Engineer: The target is a bacterial maturase: MKRLTSRKKFKAKLLALKEWLKANRTSPVPELMKTVVAKVRGHIAYYGVTDNSHGIGRYVHAVRLLLFKWLDRRGKRGSMTLEKFRQFLNKFPLPRPLILVNLFESR

The starting design is a 76-residue minibinder: PSLKERMEALIRKEVEKLKKDESMSMEDKEDELADFIIIEYVRQVGEVNDGNIDAFMKMVKEALNFISEGLKLLLQ

What is the site like?

Analyst: It is mostly helical, with hydrophobic target residues such as L65, L66 and W70 among positive ones such as K18, K69, R73 and R77. The binder meets it with helices 2 and 3 and the loop between them. Structures and binding outcomes alike are computed predictions, not measurements.

Engineer: The first trial puts D35G and V45F into the binder. Worth it?

Analyst: Probably not; binding is predicted to fall sharply. D35 in helix 2 pairs with target K69, hydrogen-bonds to W70 and rests against K18 and L66, while loop residue V45 only grazes target R58. The variant has no reliable placement. Glycine removes the carboxylate and may weaken the helix, but its effect cannot be separated from V45F. The start remains the running best.

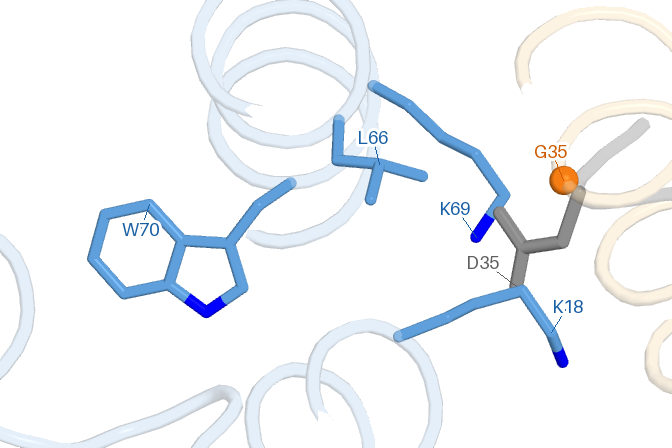
Binder change D35G, with the old side chain gray, the new orange, and target K18, L66, K69 and W70 blue. In every panel, a dashed line is a polar contact in that particular model; some don't hold up in repeat predictions, and the text doesn't count them.

Engineer: After I39V and K58W, does the binder attach better?

Analyst: No, it is predicted to attach far less well. I39 in helix 2 lies against target L14, L15 and K18, and binder K58 in helix 3 brushes target L82. Valine may underfill its patch, or tryptophan may be too bulky, but the modelled complex is too uncertain to tell. Neither is kept.

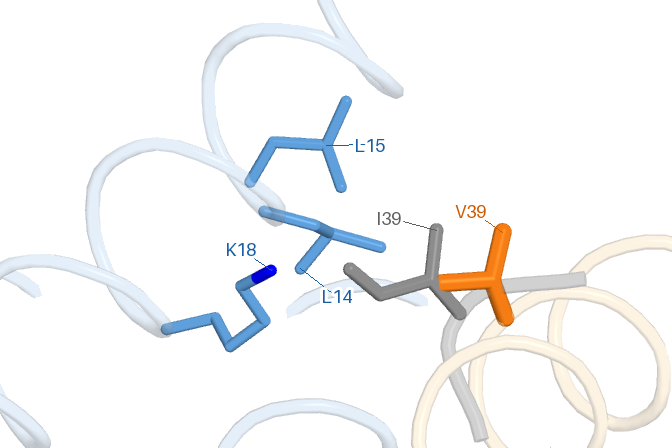
Binder change I39V beside target L14, L15 and K18.

Engineer: Could L64K with S68D cost the binder some grip?

Analyst: No, the predicted grip tightens. Both sit in helix 3. L64 hardly reaches target F68 and K69, whereas K64 lies against F68, plausibly through lysine's long hydrocarbon stem. Binder position 68 has no lasting contact before or after. Elsewhere, binder Y41 gains target L65 and binder I53 gains target R86. Neither change can be credited alone, and both enter the running best.

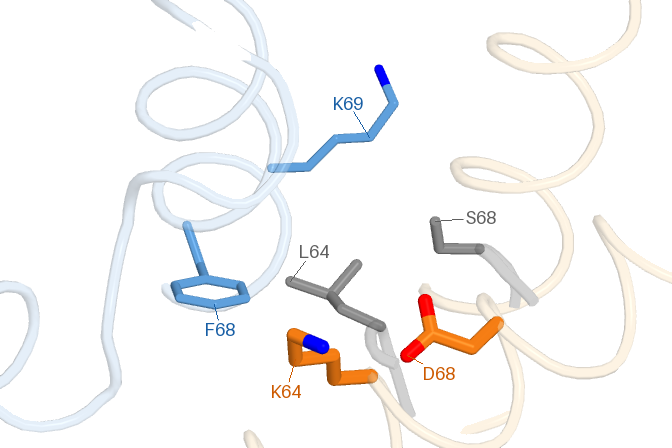
Binder changes L64K and S68D, with target F68 and K69.

Engineer: If a Y41M and V42W variant were made, would it lose grip?

Analyst: Yes, its grip is expected to loosen. In helix 2, methionine gives up most of Y41's contact with target L65. V42 sits against target R58 and A62; tryptophan spreads over H61, A62 and L65 and makes a backbone hydrogen bond to R58. That wider reach may not repay the lost tyrosine packing, or the ring may crowd the site. Both are dropped.

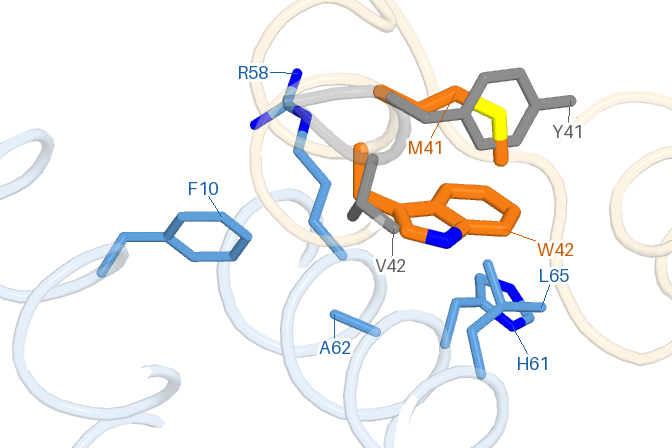
Binder changes V42W and Y41M near target R58, H61, A62 and L65.

Engineer: Does a variant with I53E and K64L hold on more tightly?

Analyst: Seemingly not; its predicted grip stays similar. In helix 3, E53 replaces packing against target R86 with a salt bridge, but binder D54 loses its own bridge to R86, perhaps an even trade. The restored L64 also contacts target F68, so that contact does not require lysine. The running best keeps I53 and K64.

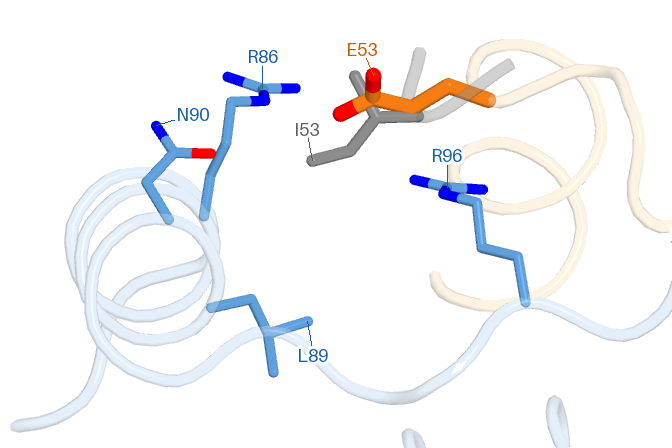
Binder change I53E with target R86, L89, N90 and R96.

Engineer: Do V60F and L75N tend to improve or spoil binding?

Analyst: They are predicted to improve it. V60 in helix 3 touches target L65, F68, L82 and F85. Phenylalanine loses F85 but keeps the rest, and its ring may fill this hydrophobic patch better. Position 75, farther along, makes no stable contact either way. Binder E27 and D31 also gain salt bridges to target R77. F60 looks the likelier cause, though it is not isolated. Both join the running best.

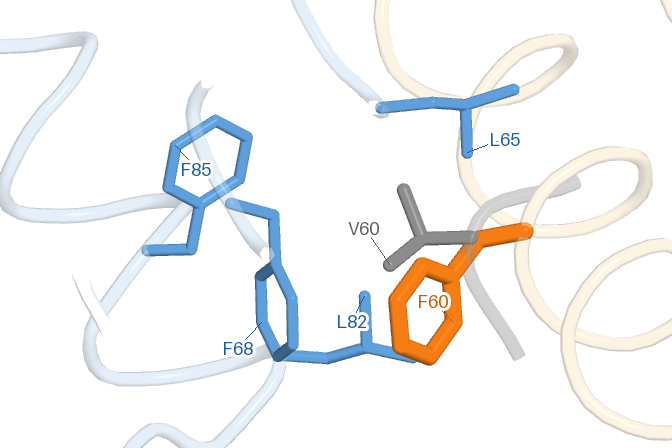
Binder change V60F among target L65, F68, L82 and F85.

Engineer: Is E27K with D35F worth making?

Analyst: Probably not; a fall in binding is predicted. In helix 2, E27's bridge to target R77 gives way to a lysine near the similarly positive R73. F35 reaches target K11, L14 and L15 but forfeits aspartate's bonds to K69 and W70, and the binder shifts. Extra hydrophobic contact seems a poor substitute for matched charges here. Neither is kept.

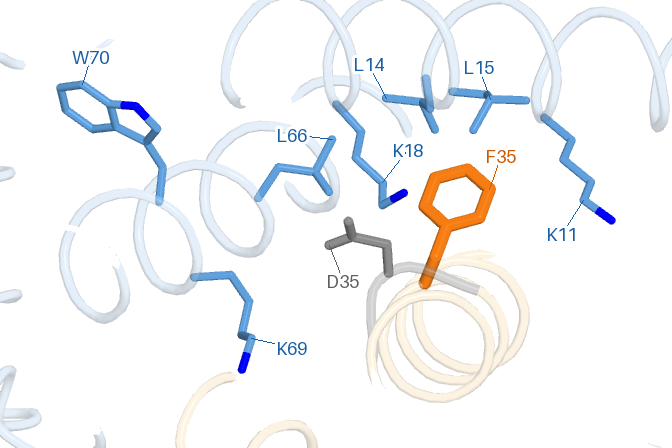
Binder change D35F with target K11, L14, L15, K69 and W70.

Engineer: Does the binder attach better after N49D and F56Y?

Analyst: No, less well in the prediction. F56 in helix 3 nestles against target H61, R64, L65 and F85; tyrosine retains only R64 and F85, perhaps because its hydroxyl is hard to bury. In the loop, N49 has no regular partner and D49 merely skims target H61. The binder's E27 and D31 bridges to target R77 also go. The running best stands.

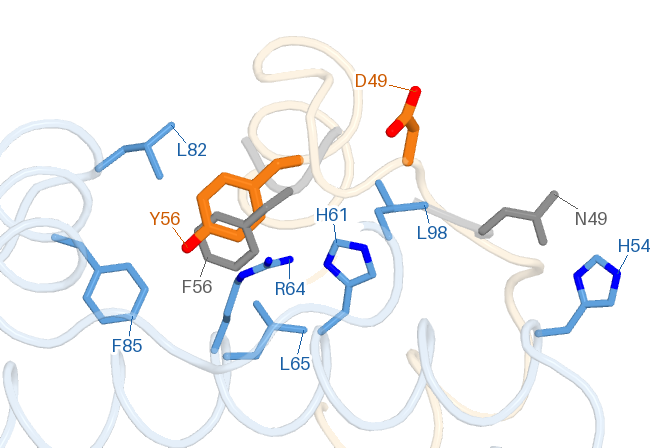
Binder changes F56Y and N49D near target H61, R64, L65 and F85.

Engineer: Could D31N and V42W weaken the binder's hold?

Analyst: Yes, the modelled hold loosens greatly. D31 in helix 2 bridges to target K69, R73 and R77, while neutral asparagine contacts only R73, through packing and a hydrogen bond. W42 adds target F10, R58 and H61 to valine's A62. The drop is larger than in the earlier V42W trial, suggesting the lost charge matters, though the backgrounds differ. Both are discarded.

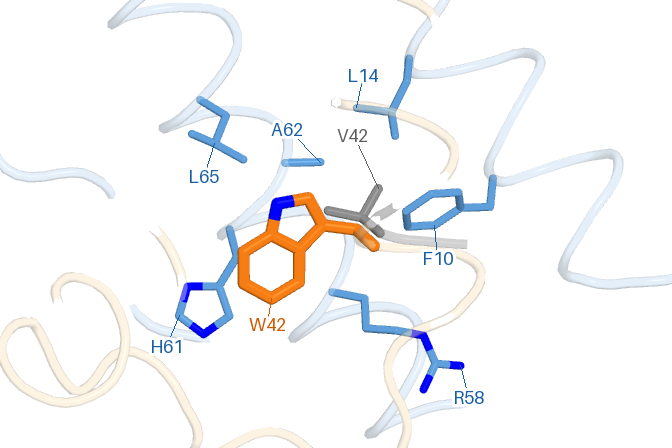
Binder change V42W with target F10, R58, H61 and A62.

Engineer: Would a variant carrying E30G and F56Y lose grip?

Analyst: Yes, a looser grip is predicted. E30 in helix 2 only just reaches target R77, and glycine has no settled contact and may soften the helix. Of F56's target partners, tyrosine keeps only R64. Binder D50 gains a bridge to that arginine, but binder D31 loses target W70 and R77. Neither change goes forward.

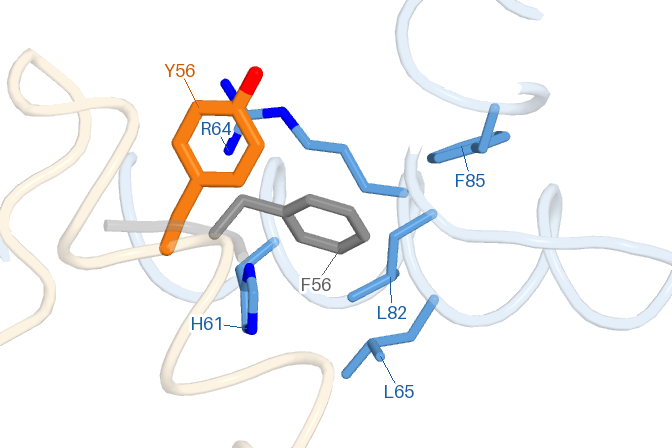
Binder change F56Y beside target H61, R64, L65, L82 and F85.

Engineer: Does the D31Y and E32W variant hold the target more tightly?

Analyst: Seemingly not; its computed grip is far weaker. These helix 2 acids face positive target residues: D31 pairs with K69, R73 and R77, and E32 with K18 and K22. Bulky neutral rings cannot form those bridges, which may explain why no dependable arrangement emerges. Both acids stay.

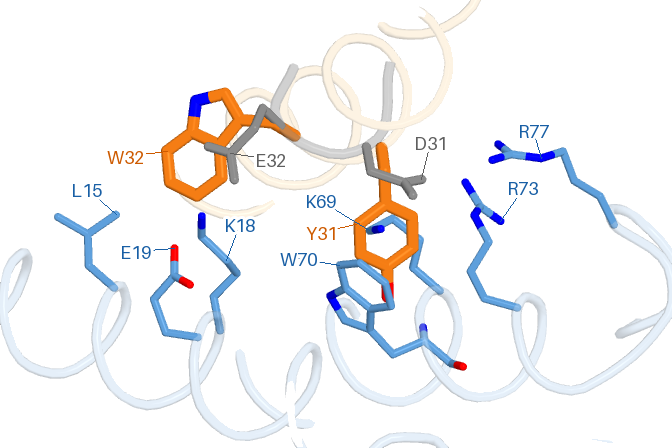
Binder changes D31Y and E32W, laid onto the earlier design's pose, with target K18, K69, R73 and R77.

Engineer: Would D35Q with F60K help or harm binding?

Analyst: The pair is predicted to harm it severely. Glutamine lacks the charge that D35 offers target K69, and lysine puts a charge where F60 meets target L65, F68 and L82. Either could be costly, and the variant cannot be placed well enough to read new contacts. The running best is unchanged.

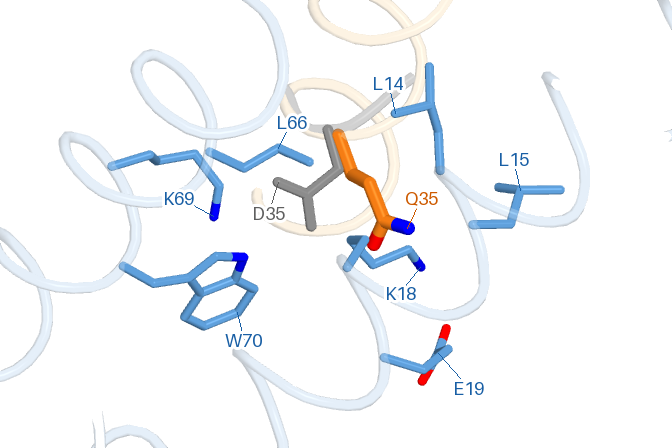
Binder change D35Q, laid onto the earlier design's pose, with target K18, L66, K69 and W70.

Engineer: What about D31P and A34I? Worthwhile?

Analyst: Probably not; binding is expected to fall. P31 has a backbone hydrogen bond to target K69 and touches R73, but aspartate's salt bridges are gone. Position 34 rests on target K69 as either alanine or isoleucine. Proline may also distort helix 2, which would fit binder D35 losing its hydrogen bond to target W70. Both are left behind.

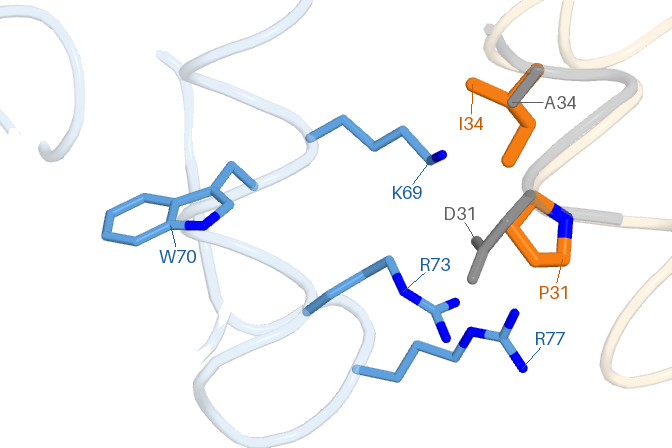
Binder changes D31P and A34I beside target K69, W70, R73 and R77.

Engineer: With I38E and A63I, is attachment better than before?

Analyst: No, it is predicted to be much worse. I38 in helix 2 lies against target L65, L66 and K69, while A63 in helix 3 scarcely meets L65. Burying glutamate against leucines is probably costly, and isoleucine could crowd position 63, but there is no trustworthy complex to confirm either idea. Neither is kept.

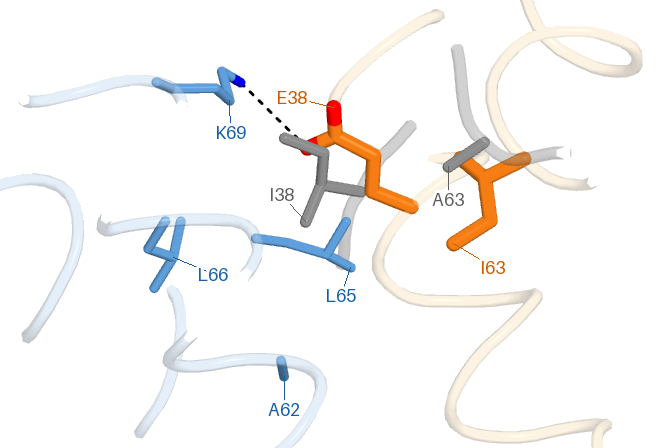
Binder changes I38E and A63I, laid onto the earlier design's pose, with target A62, L65, L66 and K69.

Engineer: Could E32N and R43Y cost some grip?

Analyst: Yes, the predicted grip loosens. Both helix 2 changes remove a like-charge pairing, E32 with target E19 and R43 with target K11. However, N32 trades bridges to target K18 and K22 for a hydrogen bond to K18. Y43 keeps target F10 and exchanges K11 for R7 and R58. The lost bridges may outweigh the relief. The running best stays.

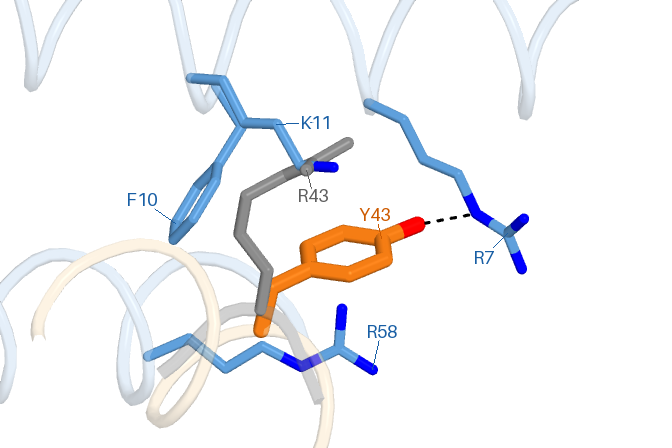
Binder change R43Y with target R7, F10, K11 and R58.

Engineer: If E27Y and M57R were made, would the hold weaken?

Analyst: No, it is expected to stay about the same. Y27 swaps the bridge to target R77 for packing on R25 and R73 and hydrogen bonding with R73. In helix 3, R57 keeps methionine's contact with target L82 but sits near the positive R86. Gains and losses may cancel, and neither change is adopted.

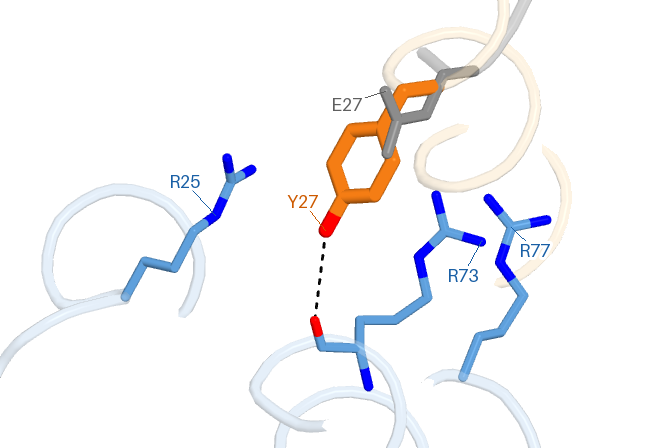
Binder change E27Y with target R25, R73 and R77.

Engineer: Does the N49F and F56Y variant hold on more tightly?

Analyst: Seemingly not; its modelled grip loosens, so it is set aside. Loop position 49 finds no consistent partner either way. Y56 keeps target H61, R64 and F85 but loses L65. Every F56Y variant loses that contact, along with binder D31's bridge to target R77. That implicates tyrosine, although it never appears alone.

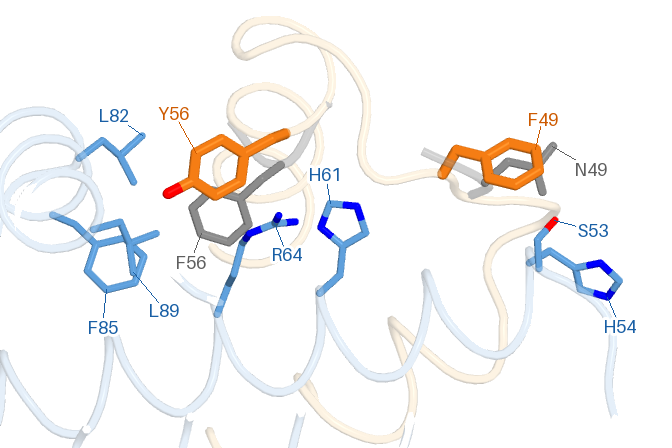
Binder changes F56Y and N49F near target H54, H61, R64 and F85.

Engineer: Which design is best overall?

Analyst: The one carrying L64K, S68D, V60F and L75N. It is predicted to bind far better than the start, with a confidently modelled interface.

Its sequence is: PSLKERMEALIRKEVEKLKKDESMSMEDKEDELADFIIIEYVRQVGEVNDGNIDAFMKMFKEAKNFIDEGLKLLNQ

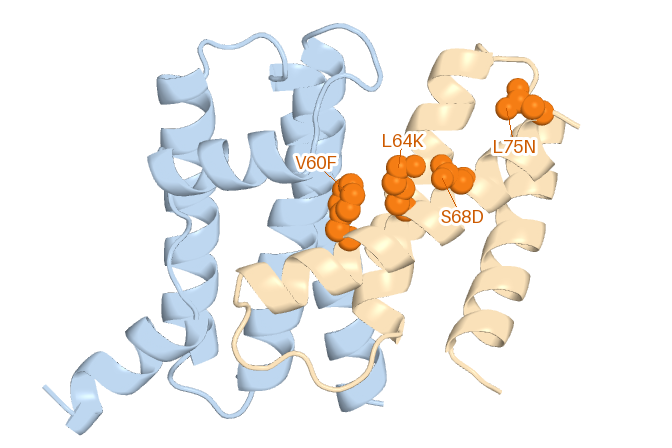
The whole final complex, with the target pale blue, the binder pale orange, and the side chains changed by V60F, L64K, S68D and L75N as orange spheres.

Engineer: What does this target want from a binder?

Analyst: The predictions favor acids along binder helix 2: D31 facing target K69, R73 and R77, E32 facing target K18 and K22, and D35 bonding to target K69 and W70. Beside them, they favor aliphatic side chains, with I38 on target L65 and L66, I39 on target L14 and L15, and a compact V42 on target A62.

In helix 3, they favor nonpolar rings: F56 against target H61, R64, L65 and F85, and F60 against target L65, F68 and L82. Binder positions 53, 57 and 64 seem more tolerant.

Because the changes come in pairs, each single-position preference is an inference. Still, the predictions argue against neutralizing binder positions 31, 32 or 35, charging 38 or 60, placing glycine or proline in helix 2, and using tryptophan at 42 or tyrosine at 56.